# Reading a nanobody interface through its mutations

The target was an Asp23/Gls24 family envelope stress response protein from Pseudonocardiaceae, and the starting design was a 123-residue nanobody with no reliably predicted way of sitting on it. Every structure and binding effect described here is a computational prediction, not a measurement.

Target sequence: MTARQDLTREILAALSKVDGLRPSTPSTVSAASWVPWDWDSLAVEIGEDLVRVQVVATKLPLPALLGKANAVIRPVLARTELATARLEIVVTDVDRTAFKRDSRHRSDA

Starting design: EVQLVESGGGLVQPGGSLRLSCAASGFTFSSSYMSWVRQAPGKGLEWIGVINRLGNIPYNPSLKSLVTISRDNSKNTLYLQMNSLRAEDTATYYCARFSYDGGPNGKADFDIWGQGTTVTVSS

Backbone model:
């Protein structure tokens, strides 16, 4: 439908290639039981001269992961009118799984 | 004071189209995520979509082909365009501010609601 929605999907697809980052999504939503979900699109904000991608880290170290994210997202922007836009990759949270062997996995609930 | 005021509801025939508006005041509209939510009589809330500050929209997949959300930041107004309406689209339609800041806790909520505007699709 819109060029912005297509670009959002391409950015998310590129981000998915970075092992250790995922799109930032709410961990708690008071209305979650009635909202089904493409929360991932909320992580991408596209303006006239700014693209911001909000991420959660599931691995460390962050500088290496953010470098990879920039490397996979920048070519996507380069094919569009946003080739010269500022790209901001913002870490909004670090998932507990980013710490090596914090003794347990609490993902089965 | 923070307000959201919906307008544009009414009676429409099946197959018709309708554009709802939501006038916002009392907060910085251009910095807010906004949403449309509906509630059919006797049913629970059904989320339609959220529009982020820069205009990207995740939609409810079941409604994506029927609706278009847009915003005009210069007028502090959120819009919902609905097409090919059917009786099942009869509902009260609410404008809501979706509080999502992407911060360390990643919390999200619909924190400000309008009073709603009623759409009735009837032959």

Residues are numbered sequentially along each chain, without an antibody numbering scheme, and CDR1, CDR2 and CDR3 are the binder's variable loops. Each round mutated the working design, meaning the best one so far.

## Round 1: Positions 54 and 103

The binder changed from L to V at position 54 in CDR2 and from G to N at position 103 in CDR3. Without a settled pose, neither old residue had identifiable partners. For predicted binding, the pair left the variant about on par with the working design, which stayed unchanged.

V54 only grazed target R4 and I46, and N103 found no lasting partner, so neither seemed to offer much grip.

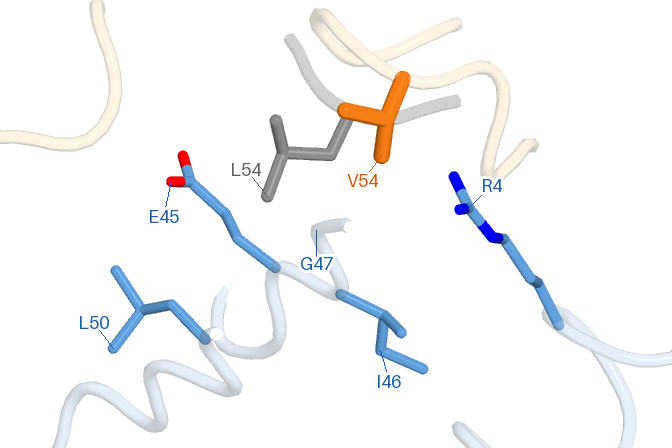
L to V at position 54, with the old side chain in gray, the new one in orange, and target R4, E45, I46 and L50 in blue. Here and below, any dashes link polar atoms that lie close in one sampled model; only those that persist from model to model count as bonds in the text.

## Round 2: Positions 33 and 110

Next came Y to G at position 33 in CDR1 and F to T at position 110 in CDR3, both without known contacts. With these mutations in place, the working design was predicted to remain the better binder.

No dependable pose emerged. Removing two aromatic rings may have cost useful packing surface, though their effects could not be separated.

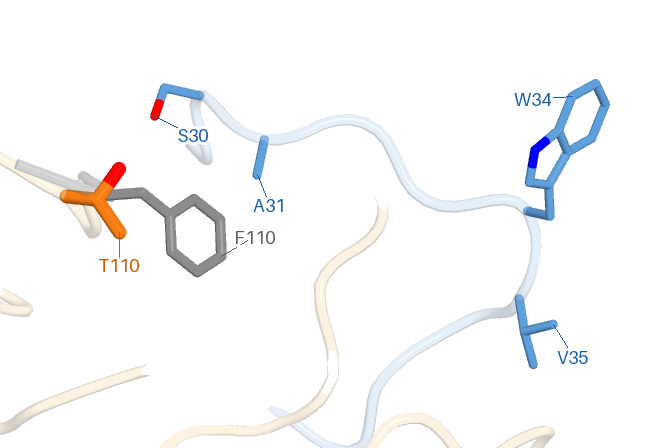
F to T at position 110, shown with target S30, A31, W34 and V35.

## Round 3: Positions 33 and 110

The same sites changed again, Y to F at position 33 and F to Y at position 110, removing one hydroxyl and adding another. The computed binding verdict was roughly neutral, and neither mutation was kept.

The pose remained uncertain. Both rings survived, which may be why so little changed.

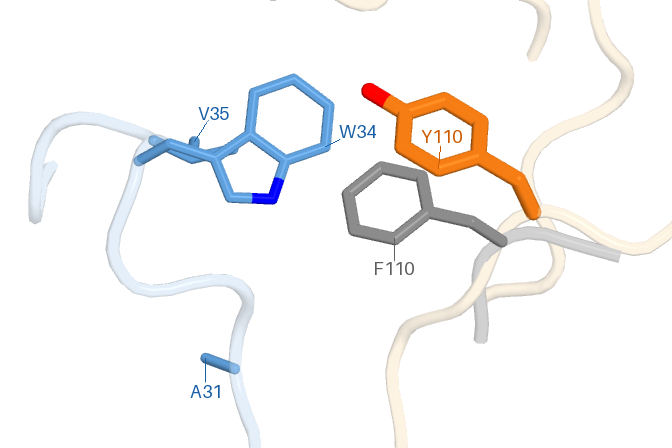
F to Y at position 110, shown with target A31, W34 and V35.

## Round 4: Position 109

D to Y at position 109 replaced a small CDR3 acid, whose partners were unknown, with a large ring. This presumably made the variant inferior to the working design in modelled binding.

Lost charge or added bulk could have been responsible, but there was no reliable pose to settle the question.

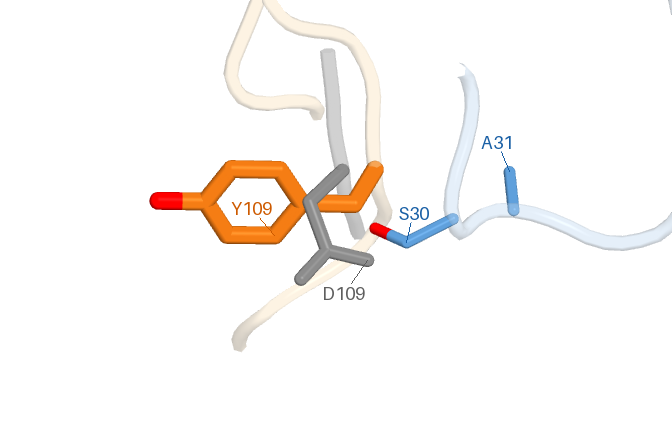
D to Y at position 109, shown with target S30 and A31.

## Round 5: Position 110

F to R at position 110 exchanged a hydrophobic ring for a flexible, positively charged chain. Against this variant, the working design was expected to bind better.

Contacts again could not be assigned, but this lone mutation suggested that the site suited a nonpolar side chain better than a charged one.

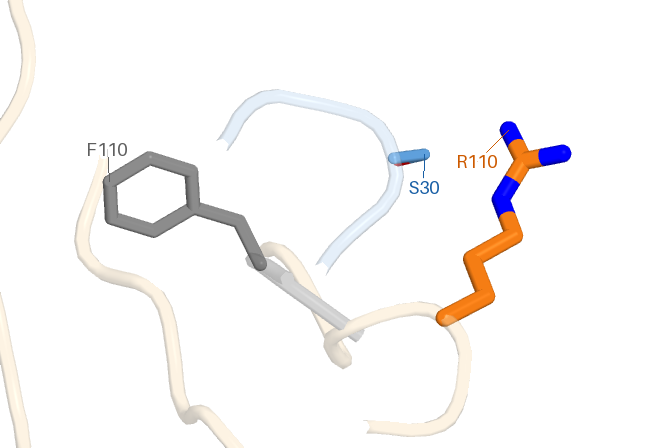
F to R at position 110, shown with target S30 and the old binder laid onto the new pose.

## Round 6: Position 100

Y to D at position 100 put a short acid in place of a CDR3 ring with no established contacts. The predicted binding verdict was unfavorable.

The variant had no settled placement either. Aspartate offers little packing surface and is costly to bury, which may explain the decline.

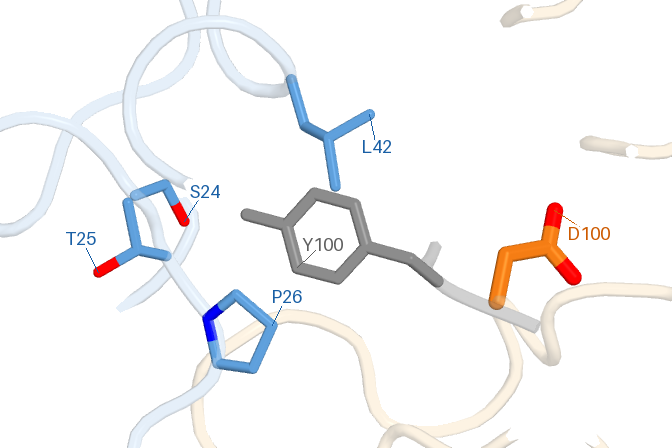
Y to D at position 100, shown with target S24, T25, P26 and L42.

## Round 7: Position 54

Still on the starting design, L to Y at position 54 enlarged a CDR2 side chain. In computed binding, the variant was about level with the working design and was set aside.

Its pose was unresolved. Together with round 1, this suggested that size at position 54 mattered little in this background.

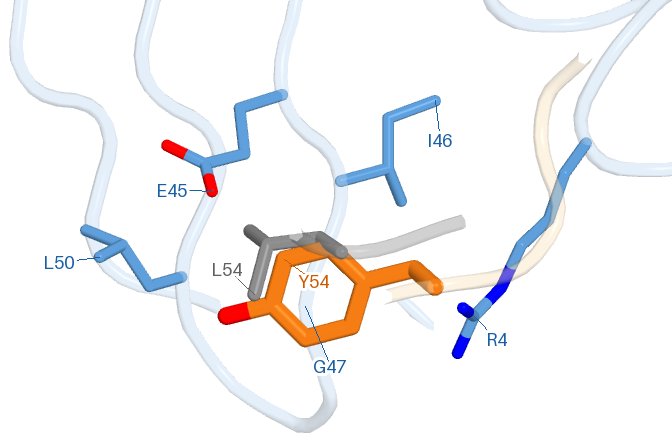
L to Y at position 54, shown with target R4, E45, I46 and L50.

## Round 8: Positions 52 and 110

This round combined N to L at position 52 in CDR2 with F to L at position 110, neither old residue having assignable partners. With both applied, the working design was predicted to be far outperformed, and the variant took its place.

The binder now had a defined pose, with L52 against target L42 and E45, and L110 against target W34. The leucines plausibly supplied two separate hydrophobic footholds, although neither was tested alone.

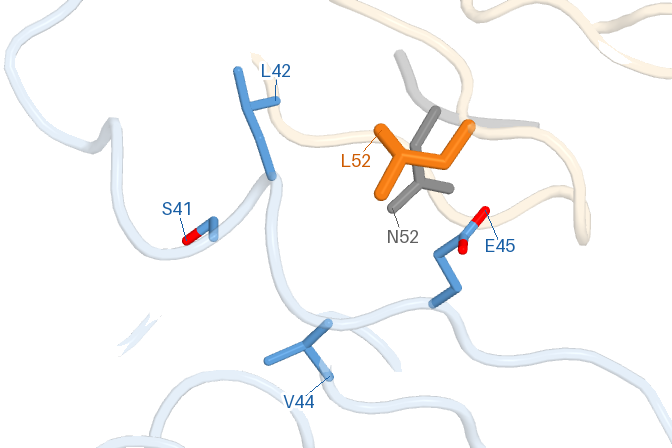
N to L at position 52, shown with target S41, L42, V44 and E45.

## Round 9: Position 98

F to L at position 98 trimmed a CDR3 residue that had rested on target W39 and L42. The modelled binding verdict was favorable, and L98 joined the working design.

The leucine retained only target L42, so the contacts did not explain the gain. A smaller side chain may have let the surrounding surfaces fit more comfortably.

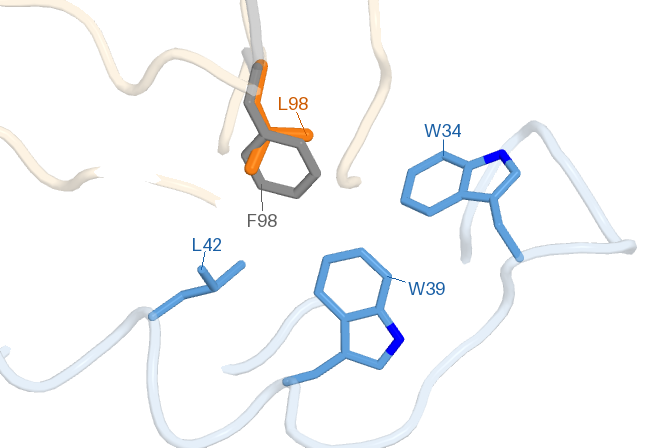
F to L at position 98, shown with target W34, W39 and L42.

## Round 10: Position 102

G to F at position 102 added a ring where the CDR3 backbone hydrogen-bonded to target T92. Predicted binding was about on par with the working design, so the glycine stayed.

F102 kept the bond and also lay against target S24, Q54 and T92. Perhaps the extra packing was offset by losing glycine's backbone freedom.

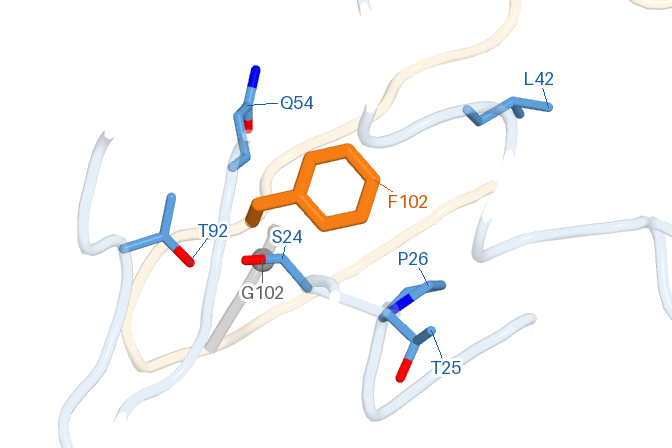
G to F at position 102, shown with target S24, P26, Q54 and T92.

## Round 11: Positions 57 and 102

I to T at position 57 in CDR2 was paired with G to F at position 102. The old residues' backbones had hydrogen-bonded to target Q5 and T92, respectively. With this pair, the working design was outperformed in predicted binding, and both mutations were carried forward.

T57 merely brushed target M1 and Q5, while F102 covered target S24, Q54 and T92 without the backbone bond. Binder L98 and L110 both gained contact with target W37. Meanwhile, binder W47, Y100 and G106 lost interactions with target W39, L42 and S27, respectively.

Since F102 alone had been neutral, T57 apparently mattered, by itself or in combination, possibly by letting the binder settle toward target W37.

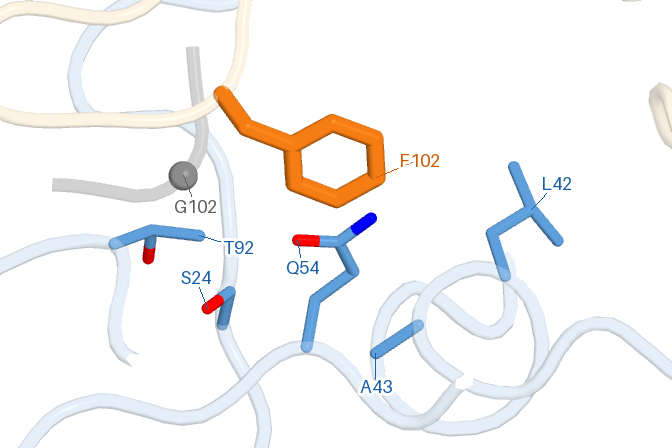
G to F at position 102, shown with target S24, L42, A43, Q54 and T92.

## Round 12: Positions 53 and 110

The mutations were R to Y at position 53 in CDR2 and L to P at position 110. R53 had packed and formed a salt bridge with target E45, despite the like charge of target R52 nearby, and L110 had touched target W37. The pair made the binder far inferior to the working design in predicted binding.

The pose became unreliable. Tyrosine cannot form that salt bridge, and proline may have distorted CDR3, so either could have contributed.

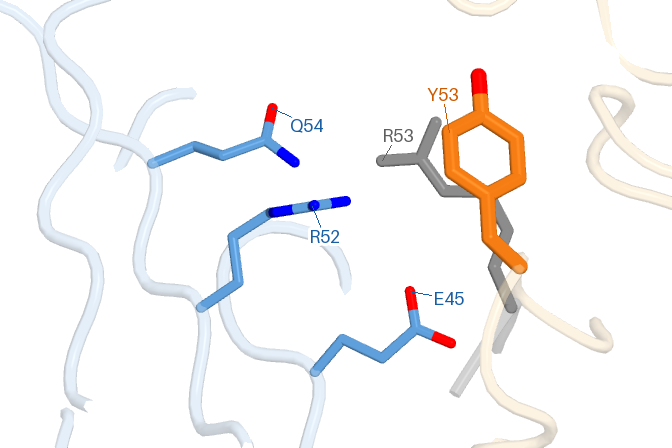
R to Y at position 53, shown with target E45, R52 and Q54.

## Round 13: Position 56

N to L at position 56 replaced a CDR2 amide that hydrogen-bonded to the backbone of target V44 and I46 and nestled against target E45 and I46. After this swap, the working design was expected to be much the better binder.

L56 met target R4 instead. Binder L52 and L110 lost target E45 and W37, respectively, although binder G106 gained a backbone bond to target S27. Leucine is close to asparagine in size, so its inability to make side-chain hydrogen bonds was the likely problem.

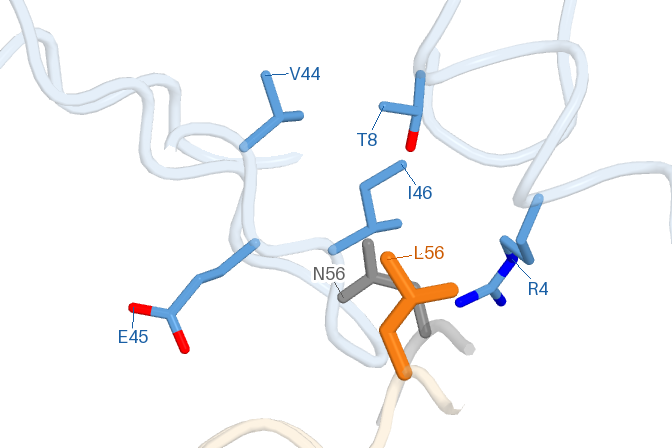
N to L at position 56, shown with target R4, V44, E45 and I46.

## Round 14: Positions 53 and 100

R to Y at position 53 came with Y to V at position 100. The arginine had paired with target E45, and the old tyrosine had leaned on target P26 and W39. The computed binding verdict was strongly unfavorable.

Y53 touched target E45 without a salt bridge, and V100 reached only target P26. Binder Y33 and V50 lost target L42 and W37, respectively, while new contacts appeared at target T8, S41 and W37. Losing both charge and reach probably shifted the interface.

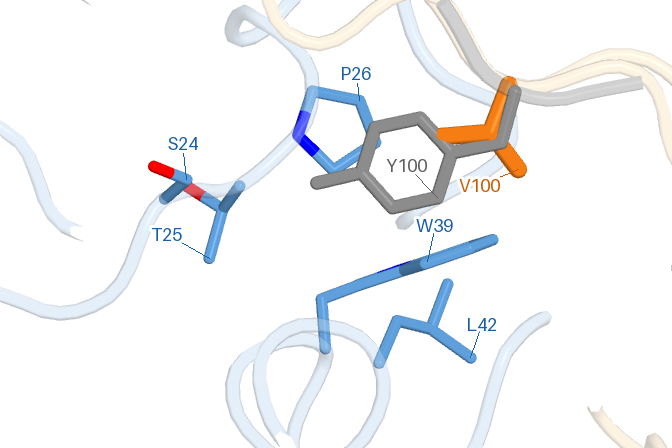
Y to V at position 100, shown with target P26, W39 and L42.

## Round 15: Positions 58 and 100

P to A at position 58 in CDR2 accompanied Y to F at position 100. P58 had contacted target L42, and Y100 target P26 and W39. Modelled binding was about equal to that of the working design, which was retained.

A58 only skimmed target Q5, but F100 preserved both of tyrosine's partners. The ring therefore seemed more important than its hydroxyl.

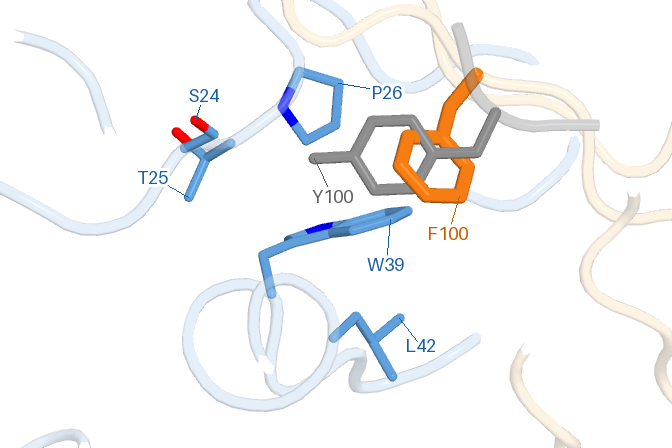
Y to F at position 100, shown with target P26, W39 and L42.

## Round 16: Positions 106 and 109

CDR3 received G to H at position 106 and D to S at position 109. G106 had bonded backbone to backbone with target S27 and T28, while D109 lightly touched target S30 and A31. With both changed, the working design was predicted to bind far better than the variant.

H106 kept only the bond to target S27, and S109 grazed target S30. Binder L45 lost target W34, and binder L98 and L110 lost target W37, despite gains at target W39 and L42. Histidine may have strained the loop, but replacing D109 had also hurt in round 4.

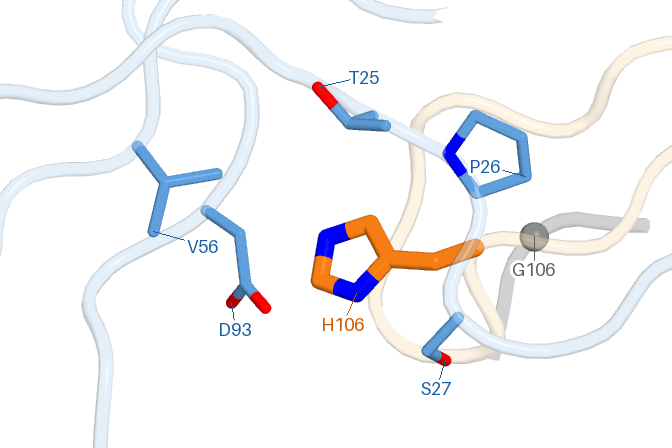
G to H at position 106, shown with target T25, P26, S27 and D93.

## Round 17: Positions 33 and 53

Y to W at position 33 was combined with R to S at position 53. Y33 had hydrogen-bonded to the backbone of target L42 and packed against target L42 and E45, while R53 supplied the salt bridge. The predicted binding verdict was heavily unfavorable.

W33 kept the packing, and both new residues hydrogen-bonded to target E45, as did binder L54's backbone. However, binder L54 and Y100 lost target I46 and W39, respectively, and binder L110 moved from target W37 to W34. The new bonds apparently could not replace the salt bridge, backbone bond and lost packing.

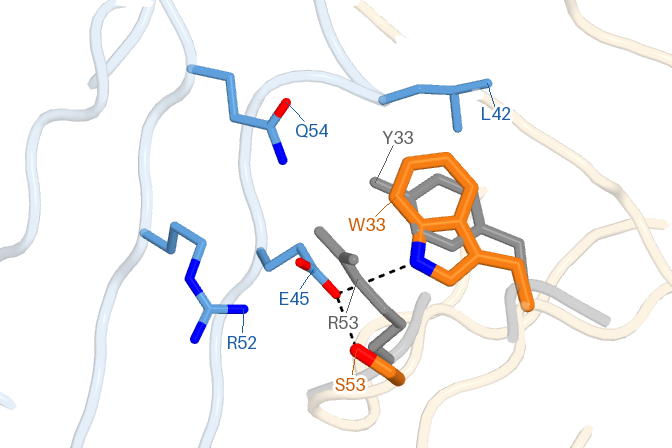
Y to W at position 33 and R to S at position 53, shown with target L42, E45, R52 and Q54.

## Round 18: Position 55

G to W at position 55 placed the largest side chain at a CDR2 site that had scarcely reached target I46. In expected binding, this left the variant far below the working design.

W55 gained contact with target E48, which did not explain the drop. The loop may have needed a backbone shape that glycine adopts more easily.

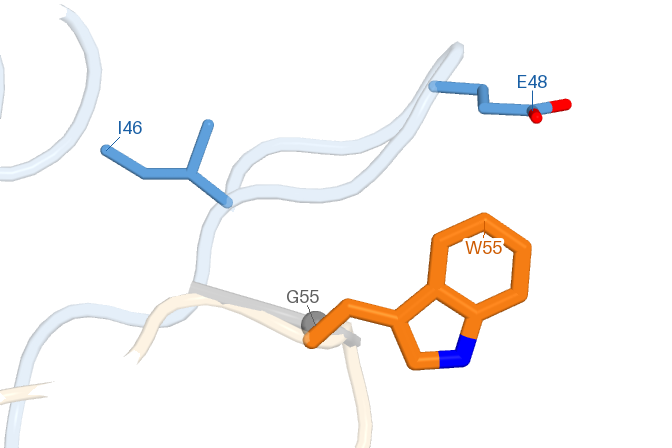
G to W at position 55, shown with target I46 and E48.

## The best design

The round 11 variant ranked highest, with a confidently modelled interface and far better predicted binding than the start. It carried leucines at positions 52, 98 and 110, threonine at 57 and phenylalanine at 102.

Final design: EVQLVESGGGLVQPGGSLRLSCAASGFTFSSSYMSWVRQAPGKGLEWIGVILRLGNTPYNPSLKSLVTISRDNSKNTLYLQMNSLRAEDTATYYCARLSYDFGPNGKADLDIWGQGTTVTVSS

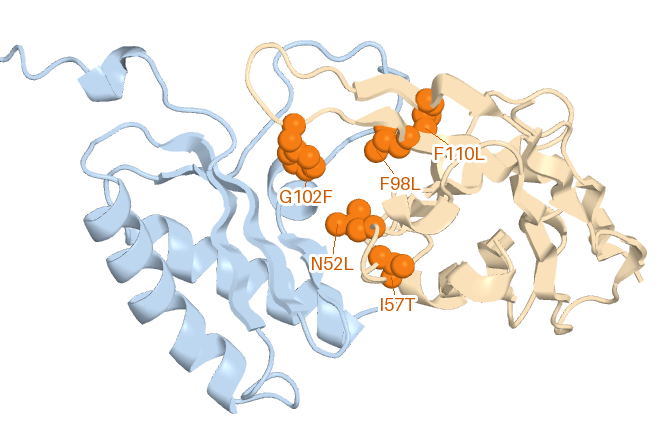
The final complex, with the target in pale blue, the binder in pale orange, and side chains that differ from the start as orange spheres.

## What this target wants from a binder

The predictions favored nonpolar cover for target W34, W37 and L42. Leucines at binder positions 52, 98 and 110 provided it, alongside V50 and framework residues V37, L45 and W47. Position 100 suited an aromatic ring spanning target P26 and W39, while F102 was part of a gain only alongside T57.

Along the target strand from V44 to I46, the models favored specific polar partners: binder N56 bonding to the backbone and R53 pairing with target E45. Nearby, binder Y33 bonded to the backbone of target L42. The support for R53 and Y33 was less direct, because both were only mutated in pairs. Binder G106 and A108 held the target loop from S27 to A31 through backbone hydrogen bonds.

The predictions argued against a hydrophobic replacement for N56, an acid at 100, arginine at 110, tyrosine at 109 and bulk at G55, and possibly against bulk at G106 or proline at 110. Overall, they favored adding well-fitting hydrophobic contacts while preserving these polar anchors and the loop shapes that positioned them.